Researcher: The target is a DUF306 domain-containing protein from Tsukamurella: MTVRGARFAAALLVGAGVLASAQVASAAPVPLVGTQWRFEASGFARTAPMKYAGAPAFFSIKGAGGGGNDGCNVFGMTTVVRGETVTFSGMVSTMRACIRPGASAQFRAAFTGERTVRVTGDRLRVSDGPRAYWDFVAAAPSKR

The starting nanobody, numbered sequentially like the target, is: ELQLVESGGGLVQAGGSLTVSCAASGRTVSGYNMAWSRQAPGKERELVAGIESDGSTTYADTVKGRFTISRDNAKNTLYLQMNSLKPEDTAMYYCAAWGIDPSDPNDVDFYWGQGTQVTVSG

Computed backbone of the complex, before any changes:
Amino acid sequence: MTVRGARFAAALLVGAGVLASAQVASAAPVPLVGTQWRFEASGFARTAPMKYAGAPAFFSIKGAGGGGNDGCNVFGMTTVVRGETVTFSGMVSTMRACIRPGASAQFRAAFTGERTVRVTGDRLRVSDGPRAYWDFVAAAPSKR
Amino acid sequence: ELQLVESGGGLVQAGGSLTVSCAASGRTVSGYNMAWSRQAPGKERELVAGIESDGSTTYADTVKGRFTISRDNAKNTLYLQMNSLKPEDTAMYYCAAWGIDPSDPNDVDFYWGQGTQVTVSG
Repeated sequence: MTVRGARFAAALLVGAGVLASAQVASAAPVPLVGTQWRFEASGFARTAPMKYAGAPAFFSIKGAGGGGNDGCNVFGMTTVVRGETVTFSGMVSTMRACIRPGASAQFRAAFTGERTVRVTGDRLRVSDGPRAYWDFVAAAPSKR
Repeated sequence: ELQLVESGGGLVQAGGSLTVSCAASGRTVSGYNMAWSRQAPGKERELVAGIESDGSTTYADTVKGRFTISRDNAKNTLYLQMNSLKPEDTAMYYCAAWGIDPSDPNDVDFYWGQGTQVTVSG
């Protein structure tokens, strides 16, 4: 387990050369707002996840607005954060022709209407009730 | 930061014309893509017209031929000329600007105005 940050500590007094580093607890969840979220996969209940296979796609929320790149076009949108929900609306986007329009559409499907959001560590799940989900990882997990 | 302020909304009769403006401050808009969106009561916000940093324009089918988007980079201002207005054009009109964050090329800046109301009576 090589990780920045804790090495693992060294140890007790005697421990027999044991420096074990235990990764005791995961770091606090990264913040929903301000983090760049890179898309990894989406899915529906009772089906296997569909891994994202397009060019890198990501979004972030900044204040009352949000946006990113859908693997093809740069976009912006209105975001309203209320506890564990975010309402996405008002998307505007550039109009480039896309090599993989289905992959970009897979990503963009997250950003309409009211969604439940849940951050665990450096990962975010956006959900449409129990029926659909989109999974993201923070692009820069280190703390500053 | 870039701030956007819309103006020029008001009450107009069907068939009339109105121009709304979006004044930007804090930095120049010449490198940003810009757009007008609108939201009618009880409806989702929809894109009306866009103009990219290279001057390319797009229009929603419902306004094509009636609305014209333009920008004046010297005045740091975006415009929407609305002609042949219909009651269905009644909405709050919002200006937006977005583009690559100059301090982080892996991030995108997004800015929104507070809107200006256009009401078309007919």

Where does it sit?

Modeller: On the target's glycine-rich strands and neighbouring loops. Its CDR3 rests W98 against target V74, F75, V92 and S93 and pairs aspartates with target K62, while CDR2 meets target T94 and M95. Every structure, gain, loss and neutral effect here is computed rather than measured.

Researcher: What does T58N+F110L do?

Modeller: It is predicted to improve binding and becomes the baseline. CDR2 position 58 stays against target M95. In CDR3, leucine keeps phenylalanine's contact with target G76 but trades G66 and G67 for M77 as the pose shifts. Neither substitution is tested alone.

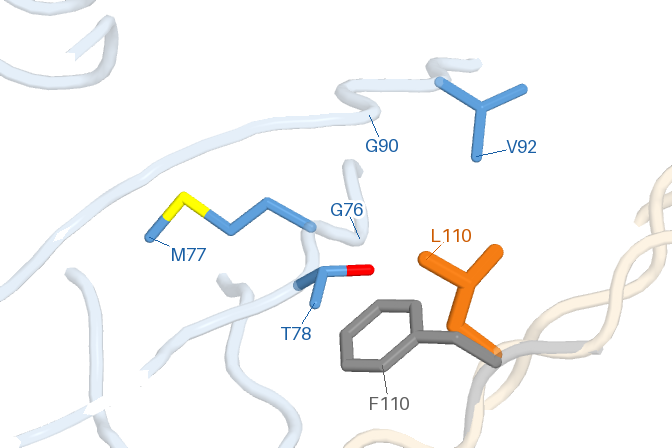
F110L near target G76, M77 and V92, poses overlaid, with the old side chain gray, the new orange and target residues blue. Throughout, dashed lines are the polar contacts of just the one model drawn; the description keeps to bonds found in a majority of the models.

Researcher: And N33Y+V108N?

Modeller: Predicted binding is sharply reduced. In the baseline, CDR1's N33 touches target T94 and CDR3's V108 touches target G67. The variant cannot be placed reliably, so crowding by tyrosine or loss of valine's nonpolar surface are only possibilities.

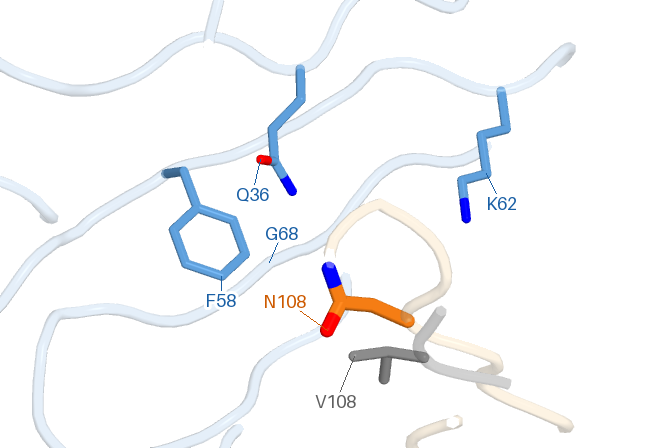
V108N near target Q36, F58, K62 and G68, poses overlaid.

Researcher: What about N58T+W98F?

Modeller: Predicted binding is essentially unchanged, so the baseline stays. Threonine still meets target M95. Phenylalanine loses tryptophan's hydrogen bond to the target V74 backbone but covers the same patch, suggesting that aromatic packing matters more than that bond.

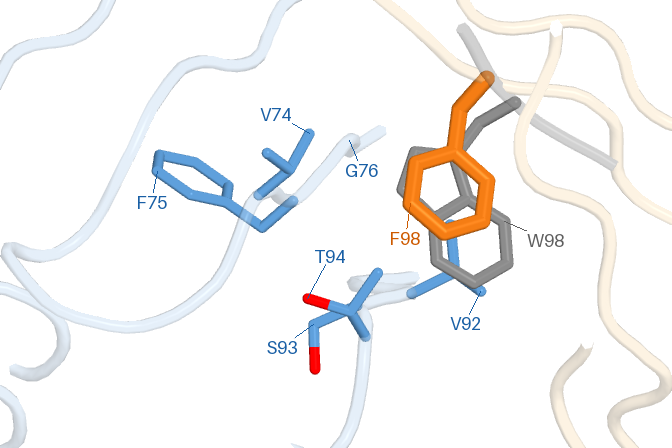
W98F beside target V74, F75 and V92.

Researcher: How does P102D+D107E fare?

Modeller: It makes little predicted difference and is not kept. Neither residue at CDR3 position 102 steadily touches the target, and the longer glutamate at 107 preserves the salt bridge to target K62.

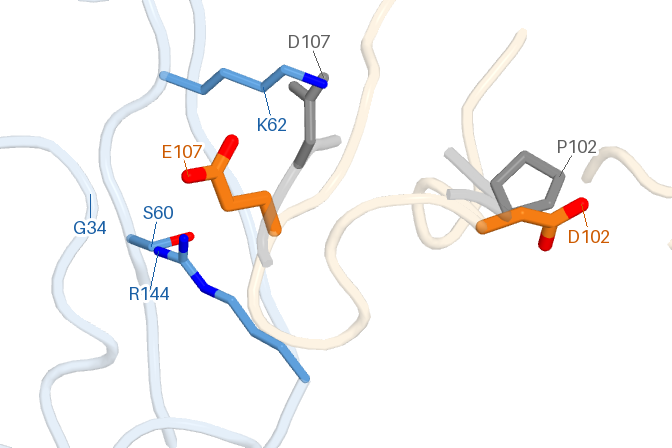
P102D+D107E with target G34, S60, K62 and R144.

Researcher: And Y59L+L110M?

Modeller: Predicted binding stays about level, leaving the baseline in place. CDR2's Y59 only grazes target M95, so leucine has little to lose. Flexible methionine at 110 keeps target G76 and exchanges M77 for V92, while the shifted pose gains and loses contacts elsewhere.

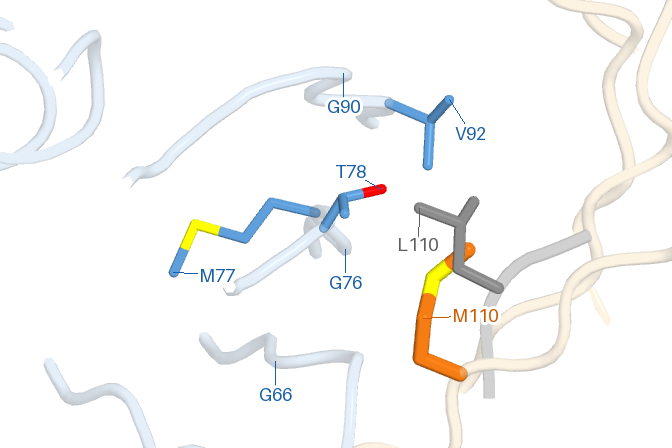
L110M near target G76, M77 and V92.

Researcher: What happens with W98D+D104E?

Modeller: It is predicted to weaken binding greatly, and no dependable pose emerges. CDR3's D104 has no steady target contact, so the likelier cause is replacing the large ring against target F75 and V92 with a small, charged group.

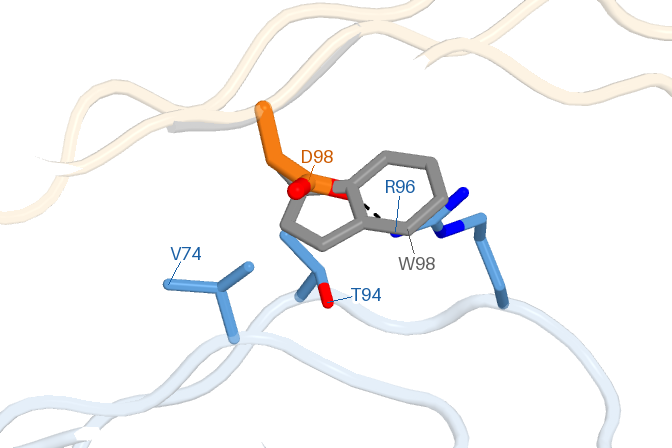
W98D with target V74, T94 and R96, poses overlaid.

Researcher: And N33S+W98R?

Modeller: This is a far poorer predicted binder, with no trustworthy placement. Serine shortens the side chain beside target T94, and arginine brings charge to the largely nonpolar patch that tryptophan covers. Either could contribute.

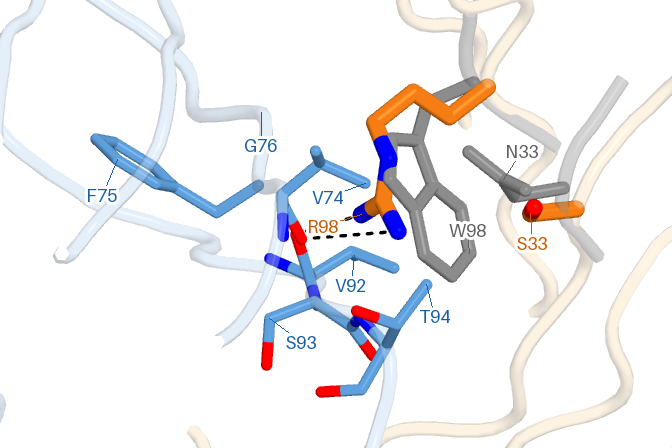
N33S+W98R near target V74, F75, V92 and T94.

Researcher: What does N58T+N106Y give?

Modeller: It is predicted to impair binding. Position 58 keeps target M95. In CDR3, N106 touches target Q36 and S60, with a backbone hydrogen bond to the latter; tyrosine keeps Q36 but leaves S60 for F58. Since N58T also appears in a neutral variant, losing target S60 may be the cost.

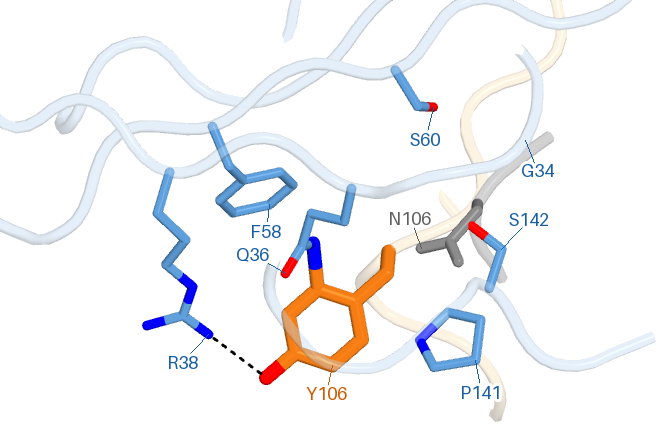
N106Y among target Q36, F58 and S60.

Researcher: How about N58V+V108L?

Modeller: Predicted binding is reduced. Valine at 58 still meets target M95, but the larger leucine at 108 moves from target G67 to S60. The pose shifts and binder D107 loses its salt bridge to target K62, changes that new contacts from binder P102 apparently do not offset.

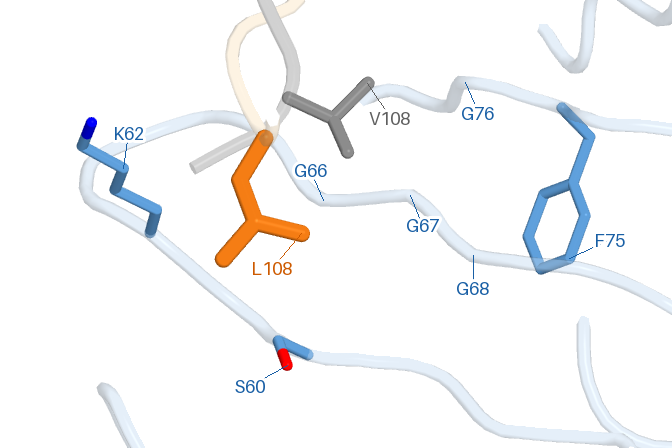
V108L near target S60, K62 and G67.

Researcher: And I100Y+N106G?

Modeller: This variant is predicted to strengthen binding and becomes the baseline. CDR3's I100 has no steady contact, whereas tyrosine hydrogen-bonds to target Q36 and lies on G67 and G68, whose exposed backbone suits a flat ring. Glycine at 106 gives up asparagine's contacts and only brushes target G34 and K62, but may let the loop settle: binder P102 and S103 gain backbone hydrogen bonds with target S142. The credit cannot be divided.

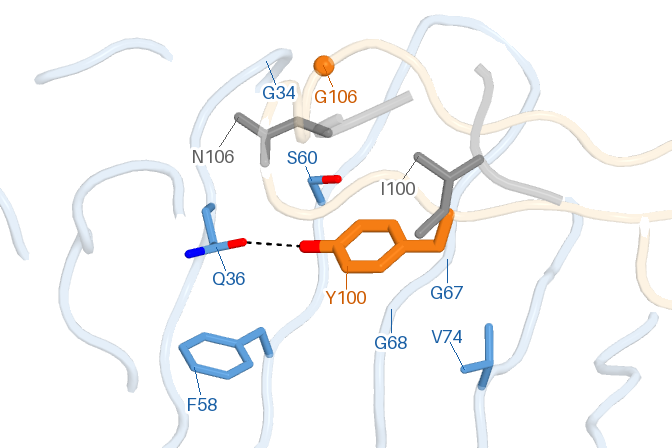
I100Y+N106G with target Q36, S60, G67 and G68.

Researcher: What about D107F?

Modeller: It is predicted to boost binding and is carried forward. This CDR3 position gives up its salt bridge to target K62 and lays a ring against target G34, T35 and S60. The pose shifts, bringing binder Y100 to target N69 and V74. The trade may pay because binder D101 and D109 pair with that lysine in the new pose.

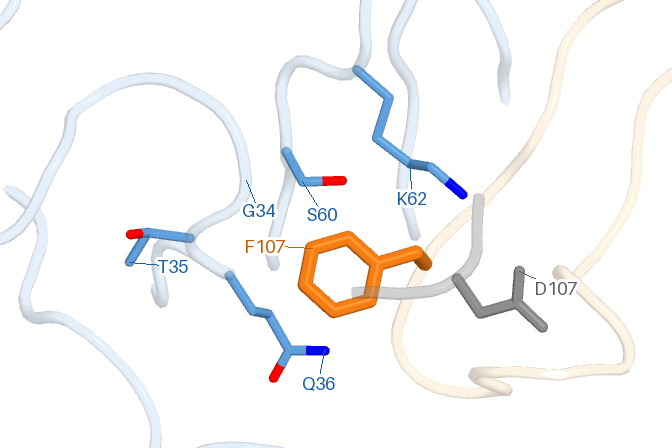
D107F near target G34, T35, S60 and K62, poses overlaid.

Researcher: And W98E?

Modeller: Predicted binding is greatly reduced, with no reliable pose. This lone substitution shows the importance of position 98: charged glutamate presumably cannot replace a broad ring against target V74, F75 and V92.

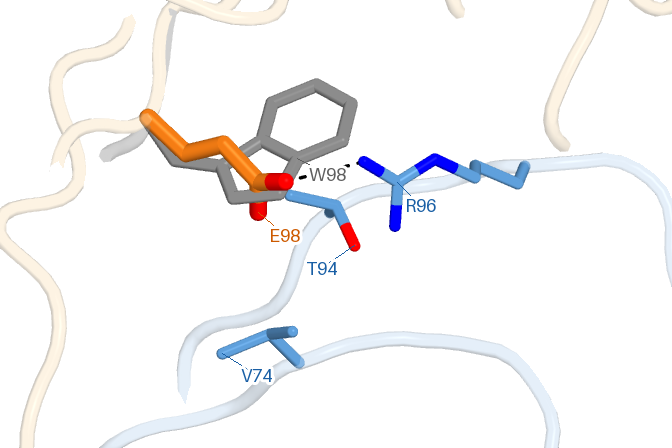
W98E with target V74, T94 and R96, poses overlaid.

Researcher: What does D54A+N58S do?

Modeller: Predicted binding is about the same, and the baseline stands. In CDR2, alanine removes only a marginal contact with target R96, and serine keeps target M95. Binder E52 loses its hydrogen bond to that methionine's backbone at little apparent cost.

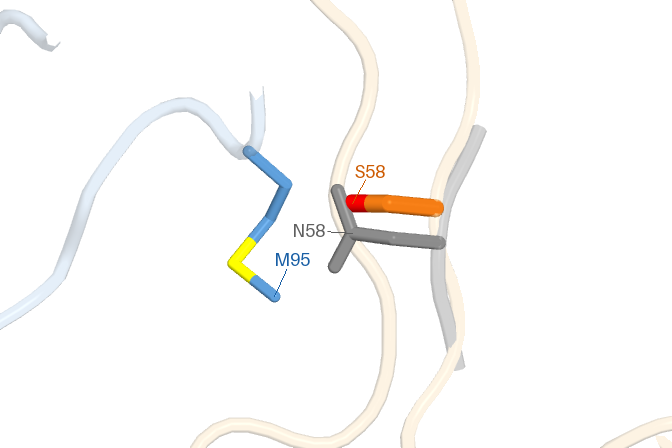
N58S beside target M95.

Researcher: And N33R+D104P?

Modeller: It is predicted to diminish binding severely. Position 104 only skims target R144 either way. Arginine at 33 keeps target T94 and extends to V74, where binder W98 loses both packing and its hydrogen bond. The long, charged side chain may be intruding on tryptophan's site.

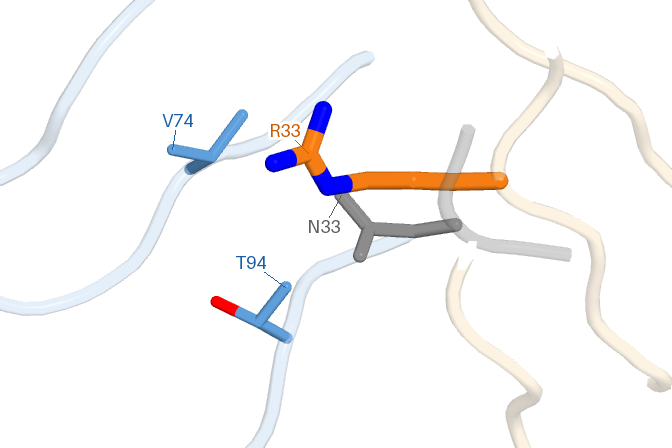
N33R beside target V74 and T94.

Researcher: How does W98F+S103D fare?

Modeller: Predicted binding is effectively unchanged, so it is not adopted. Phenylalanine again keeps tryptophan's packing without the hydrogen bond to target V74, and CDR3 position 103 has no steady target contact before or after.

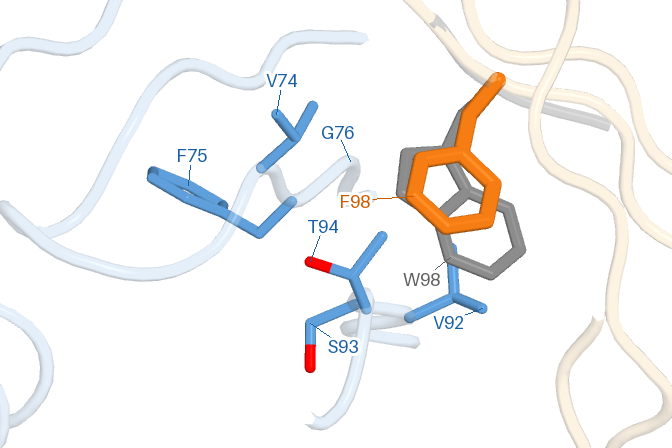
W98F against target V74, F75, V92, S93 and T94.

Researcher: Which design is best overall?

Modeller: The one carrying T58N+I100Y+N106G+D107F+F110L, a far better predicted binder than the start, with a confidently modelled interface: ELQLVESGGGLVQAGGSLTVSCAASGRTVSGYNMAWSRQAPGKERELVAGIESDGSTNYADTVKGRFTISRDNAKNTLYLQMNSLKPEDTAMYYCAAWGYDPSDPGFVDLYWGQGTQVTVSG

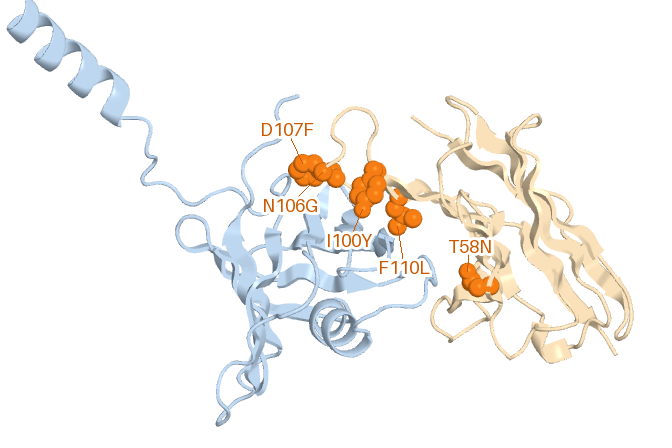
The final complex, target pale blue and binder pale orange, with side chains that differ from the start as orange spheres.

Researcher: What does this target want from a binder?

Modeller: The predictions favor aromatic CDR3 side chains: tryptophan or phenylalanine at 98 against target V74, F75 and V92; tyrosine at 100, introduced with glycine at 106, by target F58, N69 and V74; and phenylalanine at 107 on target G34, T35 and S60. Around them, acidic binder D101 and D109 pair with target K62, and binder E52 with target R96, while nonpolar binder V108 and L110 cover the strands. Binder position 58 tolerates several small polar residues.

They disfavor charge at binder position 98. With less certainty, because those substitutions come in pairs, they also argue against replacing binder N33 or V108, or putting tyrosine at 106.